The target is a THUMP domain-containing protein from Desulfuromonadales: MWKFNVLVTMAHKGRYGHLLGELAHYGEFHKTGFHGVALGQVDDVELFCEAICQKRSEQCIAFQDVSRVVPLERVFTFEVDDFLAKLCMALRPWIARLAECRFHVRLERRGLKGQIISPDIEQALDAYILDELIDLGHSATIDFDDPDAVIAIETIGDRCGVGLITRALNDRFDFVRVD

The starting design is a 64-residue minibinder: NDELREQFLPGRPPLRLSANAYRRMGEERVIAFARLFERFLRREGVRVRLEVDKEARTNRVWLR

Modelled complex:
């Protein structure tokens, strides 16, 4: 499977091809079957985000169309029946980083409507994370208002990417966020 | 999956769900989650057994 590490959404969808052309200078980017959504592979996601900031400051109109950038540290293919288990496995190495942290899970589902129900998956992952933390001697709080971290989950058909958006990262780059 | 097996060796159970899970999802969904996880792990070669402890104050479900 192609190891994409970033998802980019676009505010002005009529200029999608132009934005993709500009993004190609920073890595390999591909359209998805979902309007205004591209997947990319860049060498360093933070440097990519810095380049976006620089291009915006230079008044490059294509980069004004970037709405969100979502870093995706773990990527995998899935079937409906193994999606939740694969998500838990993808998150497991990060769980200790959420100790005494305010966080929430955001699943942006693209495809498989009616088969993957975002609130149900988010609730199950909340439960899994909190109980895993207890096993490690820790706790955390689910918080939508002022989180220290957001677990971003993005699906594109049968492909899924998972990333961690810390407060520090969102403070540096206001376009690195969930919807 | 060799990466998957490394995550479960040794001393840490693959799954434990307790009172928080029951409150958030209810018993039916907790058991359904645990059985899907068990099936996935067995398919990947991880030996596990599902245990349900209904007598505990917190109602616990384990894969061990």
């Amino acid at each position: 499977m192609w190891k994409f590490n970033v998802l980019v959404t676009m505010a002005h969808k009529g200029r999608y091809g132009h934005l993709l052309g500009e993004l190609a200078h920073y890595g390999e980017f591909h359209k998805t079957g979902f309007h205004g959504v591209a997947l990319g592979q860049v060498d360093d996601v933070e440097l990519f985000c810095e380049a976006i900031c620089q291009k915006r400051s230079e008044q490059c109109i294509a980069f004004q169309d970037v709405s969100r950038v979502v870093p995706l540290e773990r990527v995998f293919t899935f079937e409906v029946d193994d999606f939740l288990a694969k998500l838990c496995m993808a998150l497991r190495p990060w769980i200790a980083r959420l100790a005494e942290c305010r966080f929430h899970v955001r699943l942006e589902r693209r495809g498989l409507k009616g088969q993957i129900i975002s609130p149900d998956i988010e609730q199950a992952l909340d439960a899994y994370i909190l109980d895993e933390l207890i096993d490690l001697g820790h706790s955390a709080t689910i918080d939508f208002d002022d989180p220290d971290a957001v677990i971003a989950i993005e699906t594109i058909g049968d492909r899924c990417g998972v990333g961690l958006i810390t407060r520090a990262l969102n403070d540096r780059f206001d376009f690195v966020r969930v919807d | 999956n060799d990466e998957l097996r490394e995550q479960f060796l040794p001393g840490r159970p693959p799954l434990r769900l307790s009172a928080n899970a029951y409150r958030r999802m209810g018993e039916e969904r907790v058991i359904a989650f645990a059985r899907l996880f068990e099936r996935f792990l067995r398919r990947e070669g991880v030996r596990v057994r599902l245990e349900v402890d209904k007598e505990a104050r917190t109602n616990r479900v384990w894969l061990r």

The site is mostly helical. Target L84, A85, C88, M89, A124 and Y128 form a largely nonpolar surface, covered by binder L15, M25, F33, F37 and F40. Around it lie charged target residues, including D82, K86, R92, D120, D131, E132 and D135. All structures and binding effects described here are computed, not measured.

## Mutant 1: position 3

Owing to E to Y at position 3, the complex is predicted to weaken greatly. Binder E3, in the first helix, forms a salt bridge with target R74, which a neutral tyrosine cannot replace. That loss may be the cause, but the mutant cannot be placed reliably on the target. The starting sequence remains the working design.

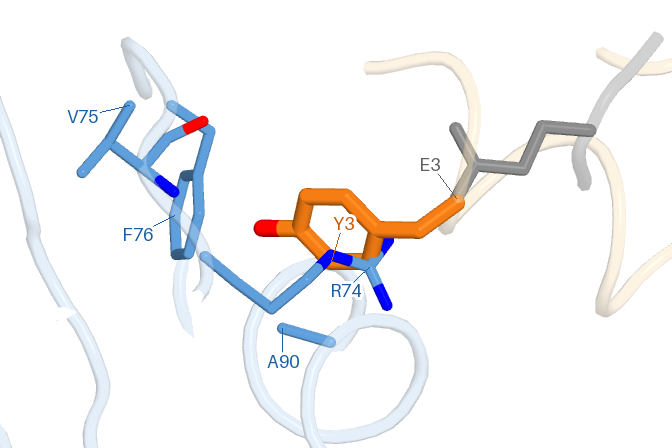
E to Y at position 3, laid onto the earlier design's pose, with the old side chain gray, the new one orange and target R74, V75, F76 and A90 blue. In every panel, a dashed line is a polar contact in that particular model; the discussion ignores those that don't recur across predictions.

## Mutant 2: position 43

When you put E in place of R at position 43, predicted affinity falls sharply. Binder R43, in the third helix, pairs with target D82 while lying near the like-charged K86. Glutamate might suit K86 but should repel D82. With no dependable model of the new complex, that explanation stays tentative.

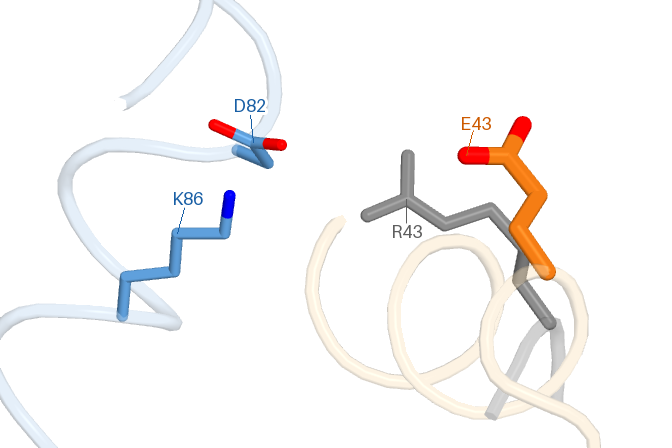
R to E at position 43, with target D82 and K86.

## Mutant 3: position 43

Once R to A at position 43 is introduced, the binder is expected to bind far more weakly, and its placement is again uncertain. Alanine removes the positive charge without adding a negative one. Both results suggest that the arginine's salt bridge outweighs any repulsion from target K86, and R43 stays.

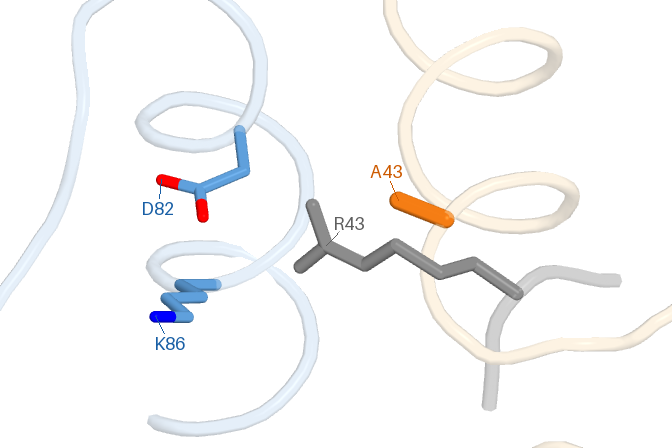
R to A at position 43, with target D82 and K86.

## Mutant 4: position 20

Owing to N to R at position 20, the modelled complex weakens greatly. Binder N20, in the second helix, only grazes target D131 and I134. A long arginine may not fit there, even beside an acidic residue, but no trustworthy arrangement emerges to confirm this. N20 is retained.

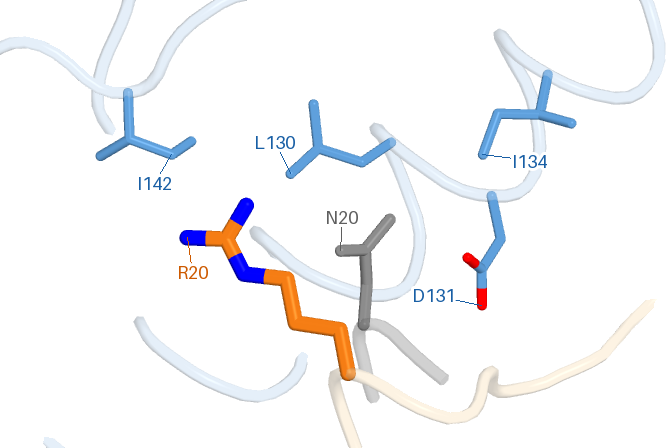
N to R at position 20, with target L130, D131, I134 and I142.

## Mutant 5: position 29

When you make the substitution R to F at position 29, computed affinity drops steeply. Binder R29, in the third helix, forms a salt bridge with target D120 and a hydrogen bond with Q123. A phenyl ring can supply neither, which plausibly explains the drop, although the mutant's own contacts are unresolved. The working design is unchanged.

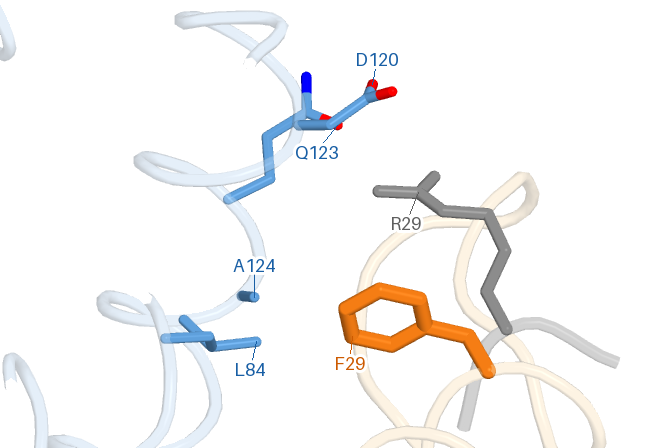
R to F at position 29, with target L84, D120, Q123 and A124.

## Mutant 6: position 18

Once S to G at position 18 is introduced, the design is predicted to become a far tighter binder. Binder S18, in a loop, hydrogen-bonds to target D131 through both backbone and side chain, and glycine keeps the backbone bond. Elsewhere, binder L36 settles against target A85, binder L4 leaves target M89, and binder R12 moves away from the like-charged target R92.

Glycine's backbone freedom may let the binder seat better and ease that repulsion. This mutant becomes the working design.

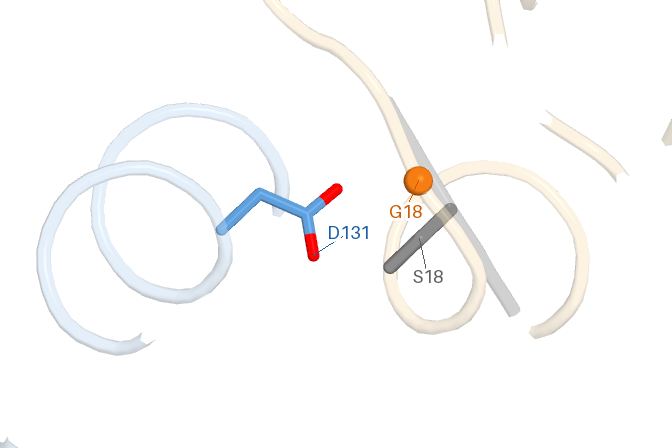
S to G at position 18, with target D131.

## Mutant 7: position 58

With T to V at position 58, the modelled complex stays about as stable as before. Neither residue, in the binder's third strand, makes lasting contact with the target, so exchanging a hydroxyl for a methyl probably leaves the interface alone. The substitution is not carried forward.

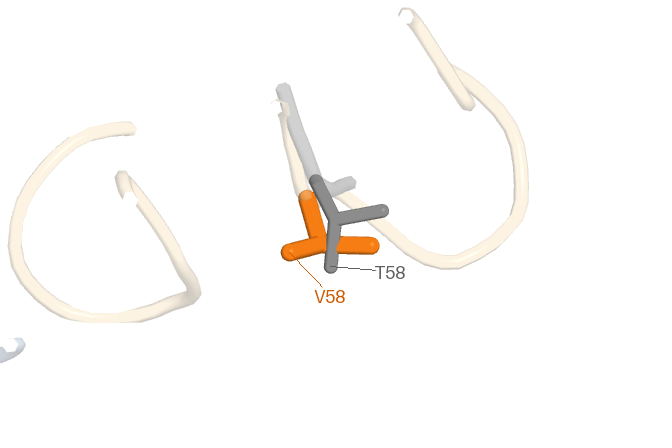
T to V at position 58, with no target residue near enough to draw.

## Mutant 8: position 37

When you put L in place of F at position 37, predicted affinity falls. Binder F37, in the third helix, rests on target A85, C88 and M89, whereas the smaller leucine no longer reaches M89. Binder Q7 also shifts from target M89 to R92, binder L4 returns to M89, and binder R29 loses its salt bridge with target D120. The ring seems to cover this nonpolar patch better, and F37 stays.

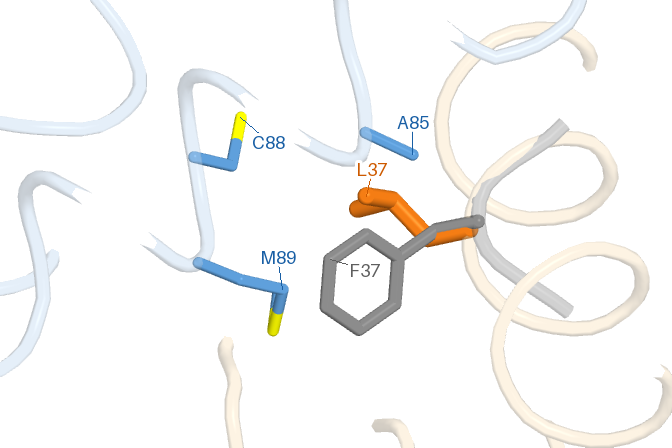
F to L at position 37, with target A85, C88 and M89.

## Mutant 9: position 33

Once F to M at position 33 is introduced, the binder is expected to bind far more weakly. Binder F33, also in the third helix, sits among target L84, C88, A124 and Y128. Methionine keeps only L84 and A124, suggesting that a flexible chain cannot fill the space of the ring. Binder R29 loses its salt bridge, while new contacts from binder L4 to target M89 and binder N20 to target D131 evidently do not compensate. F33 is retained.

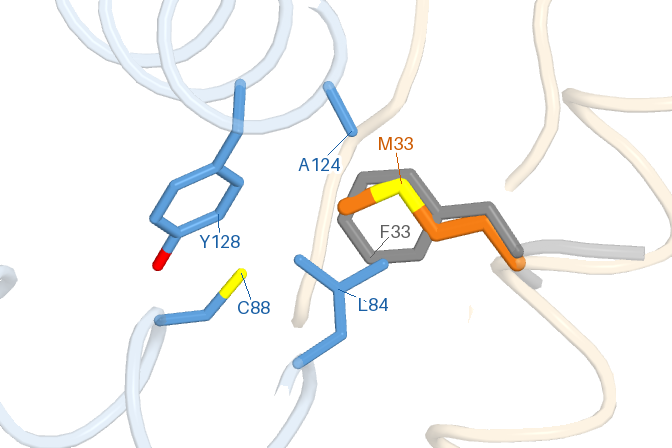
F to M at position 33, with target L84, C88, A124 and Y128.

## Mutant 10: position 21

Owing to A to G at position 21, the computed complex weakens greatly. The backbone hydrogen bond to target D131 survives, but binder F33 loses target Y128 and binder L36 loses target A85. Binder P13, L17 and N20 gain contacts with target R92, A127 and D131, respectively. Unlike position 18, this position lies in a helix, which glycine may loosen enough to disturb the packing. A21 stays.

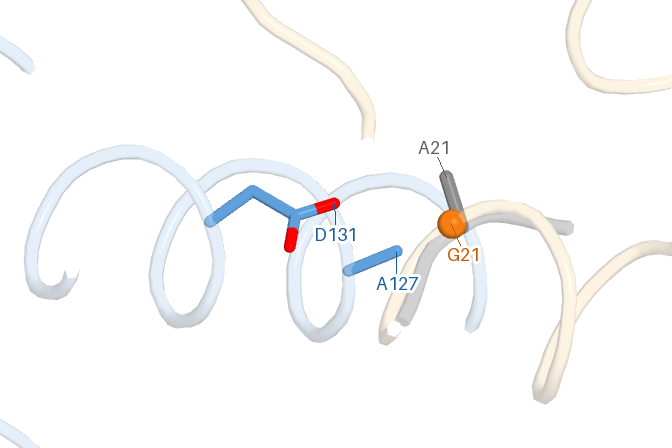
A to G at position 21, with target A127 and D131.

## Mutant 11: position 7

When you make the substitution Q to M at position 7, predicted affinity falls sharply. Binder Q7, in the first helix, touches target M89, and methionine reaches R92 as well. However, binder F8 loses both of those residues and binder L36 leaves target A85, even as binder L4 and P13 gain contacts. Methionine may displace a more useful aromatic neighbour, and it is not kept.

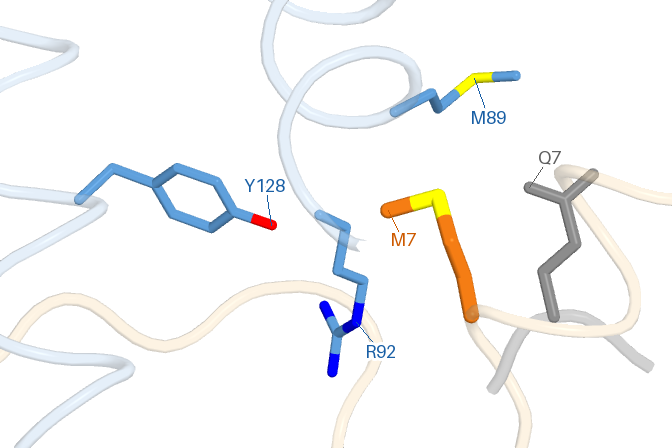
Q to M at position 7, with target M89, R92 and Y128.

## Mutant 12: position 2

Once D to E at position 2 is introduced, predicted binding is neither appreciably tighter nor weaker. The substitution preserves the charge at a first-helix position with no persistent target contact before or after. The working design keeps D2.

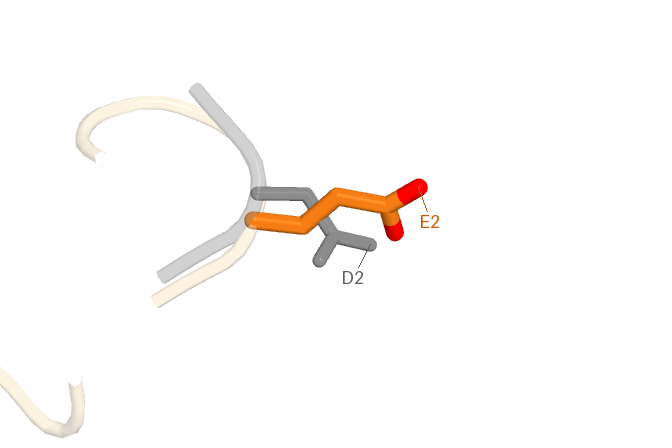
D to E at position 2, with no target residue near enough to draw.

## Mutant 13: position 16

Owing to R to H at position 16, the complex is predicted to strengthen. In the working design, R16 of the first strand lies against target D135. Histidine keeps that contact, adds packing against target D131 and makes a backbone hydrogen bond to target E132. Binder N20 also meets D131, although binder R29 loses its salt bridge with target D120.

The compact ring may let the strand lie closer to this acidic helix, a fit that seems to matter more than positive charge. H16 joins G18 in the working design.

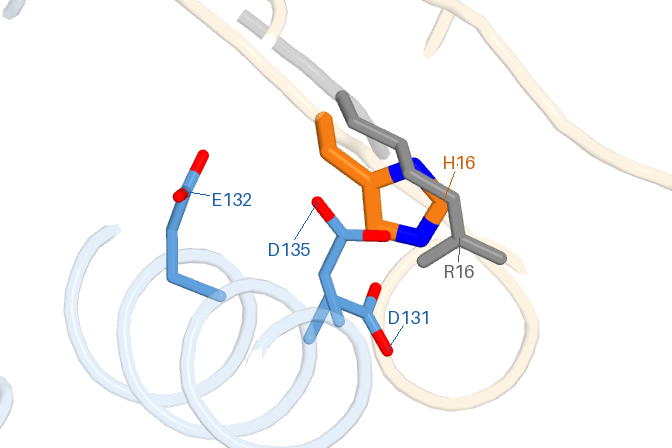
R to H at position 16, with target D131, E132 and D135.

## Mutant 14: position 33

When you put F to M at position 33 into the updated working design, computed affinity again drops steeply. Methionine now holds only target L84, giving up C88, A124 and Y128. Binder R12 loses a salt bridge with target D135, while binder P13 gains a backbone hydrogen bond to target R92. The repeated result supports a need for the ring's bulk, and F33 stays.

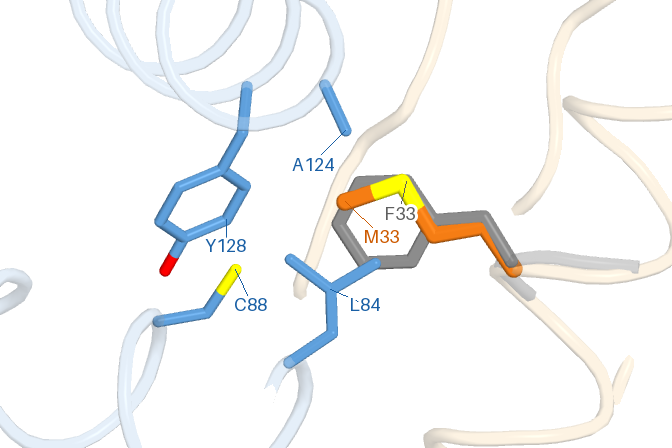
F to M at position 33, with target L84, C88, A124 and Y128.

## Mutant 15: position 7

Once Q to M at position 7 is introduced alongside H16, the design is predicted to become a far weaker binder. Methionine touches target M89 as glutamine does, but binder F8 again loses target M89 and R92. Binder R12 trades target D135 for E132 and approaches the like-charged R92, to which binder P13 gains a backbone bond. Loss of F8 packing is common to both M7 mutants and is the likeliest cause. Q7 is retained.

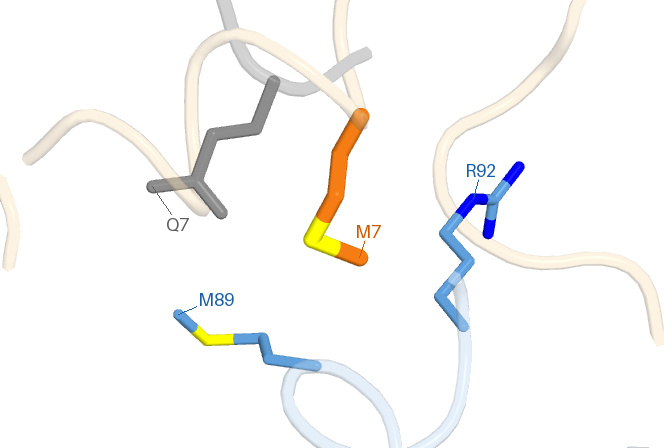
Q to M at position 7, with the old binder laid onto the new pose beside target M89 and R92.

## Mutant 16: position 25

Owing to M to L at position 25, the modelled complex weakens. Binder M25, in the second helix, lies against target Q123 and A124, and leucine keeps these and adds A127. Binder H16 exchanges packing against target D131 for a hydrogen bond to D135, while binder R12 loses its salt bridge there. Binder F40 shifts from target M89 to D82, and binder R24 gains target L130. The local contacts do not explain the result, though the branched side chain may unsettle the wider fit. M25 stays.

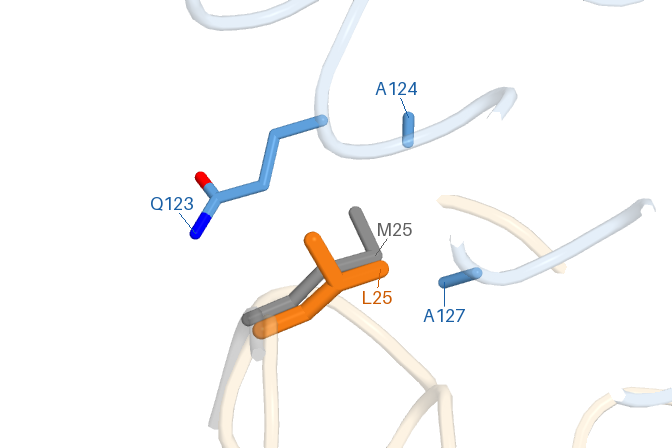
M to L at position 25, with target Q123, A124 and A127.

## Final design

The best design carries S to G at position 18 and R to H at position 16: NDELREQFLPGRPPLHLGANAYRRMGEERVIAFARLFERFLRREGVRVRLEVDKEARTNRVWLR

It is predicted to bind far more tightly than the starting design, and its interface is modelled with confidence.

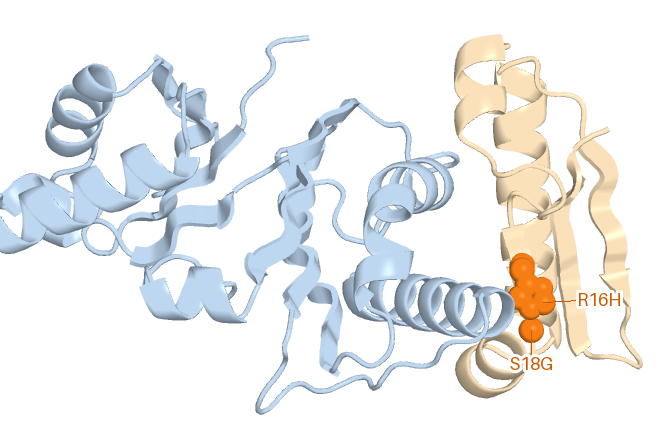
The whole final complex, with the target pale blue, the binder pale orange and the substituted positions 18 and 16 as orange spheres.

## What this target wants

The predictions favor an aromatic face on the binder's third helix. Binder F33 spans target L84, C88, A124 and Y128, and binder F37 covers target A85, C88 and M89. Binder L36 and F40 pack alongside, though neither is tested by substitution. Binder F8 appears to need undisturbed access to target M89 and R92, with glutamine preferred to methionine beside it.

Along target D131, E132 and D135, the models favor compact residues and backbone hydrogen bonds: binder H16 in the strand, G18 in the loop, and N20 and A21 in the helix. At the polar rim they favor arginine. In the final design, binder R43 pairs with target D81 rather than D82, and binder R29 hydrogen-bonds to target Q123, its salt bridge with D120 apparently dispensable.

The predictions argue against replacing the rings at binder positions 33 and 37 with smaller nonpolar chains, or giving up R29 or R43. They also disfavor arginine at 20, glycine at 21, leucine at 25 and tyrosine at 3, although binder E3 has no steady contact in the final complex. Added local contact does not by itself improve predicted binding, so each substitution is best judged across the whole interface.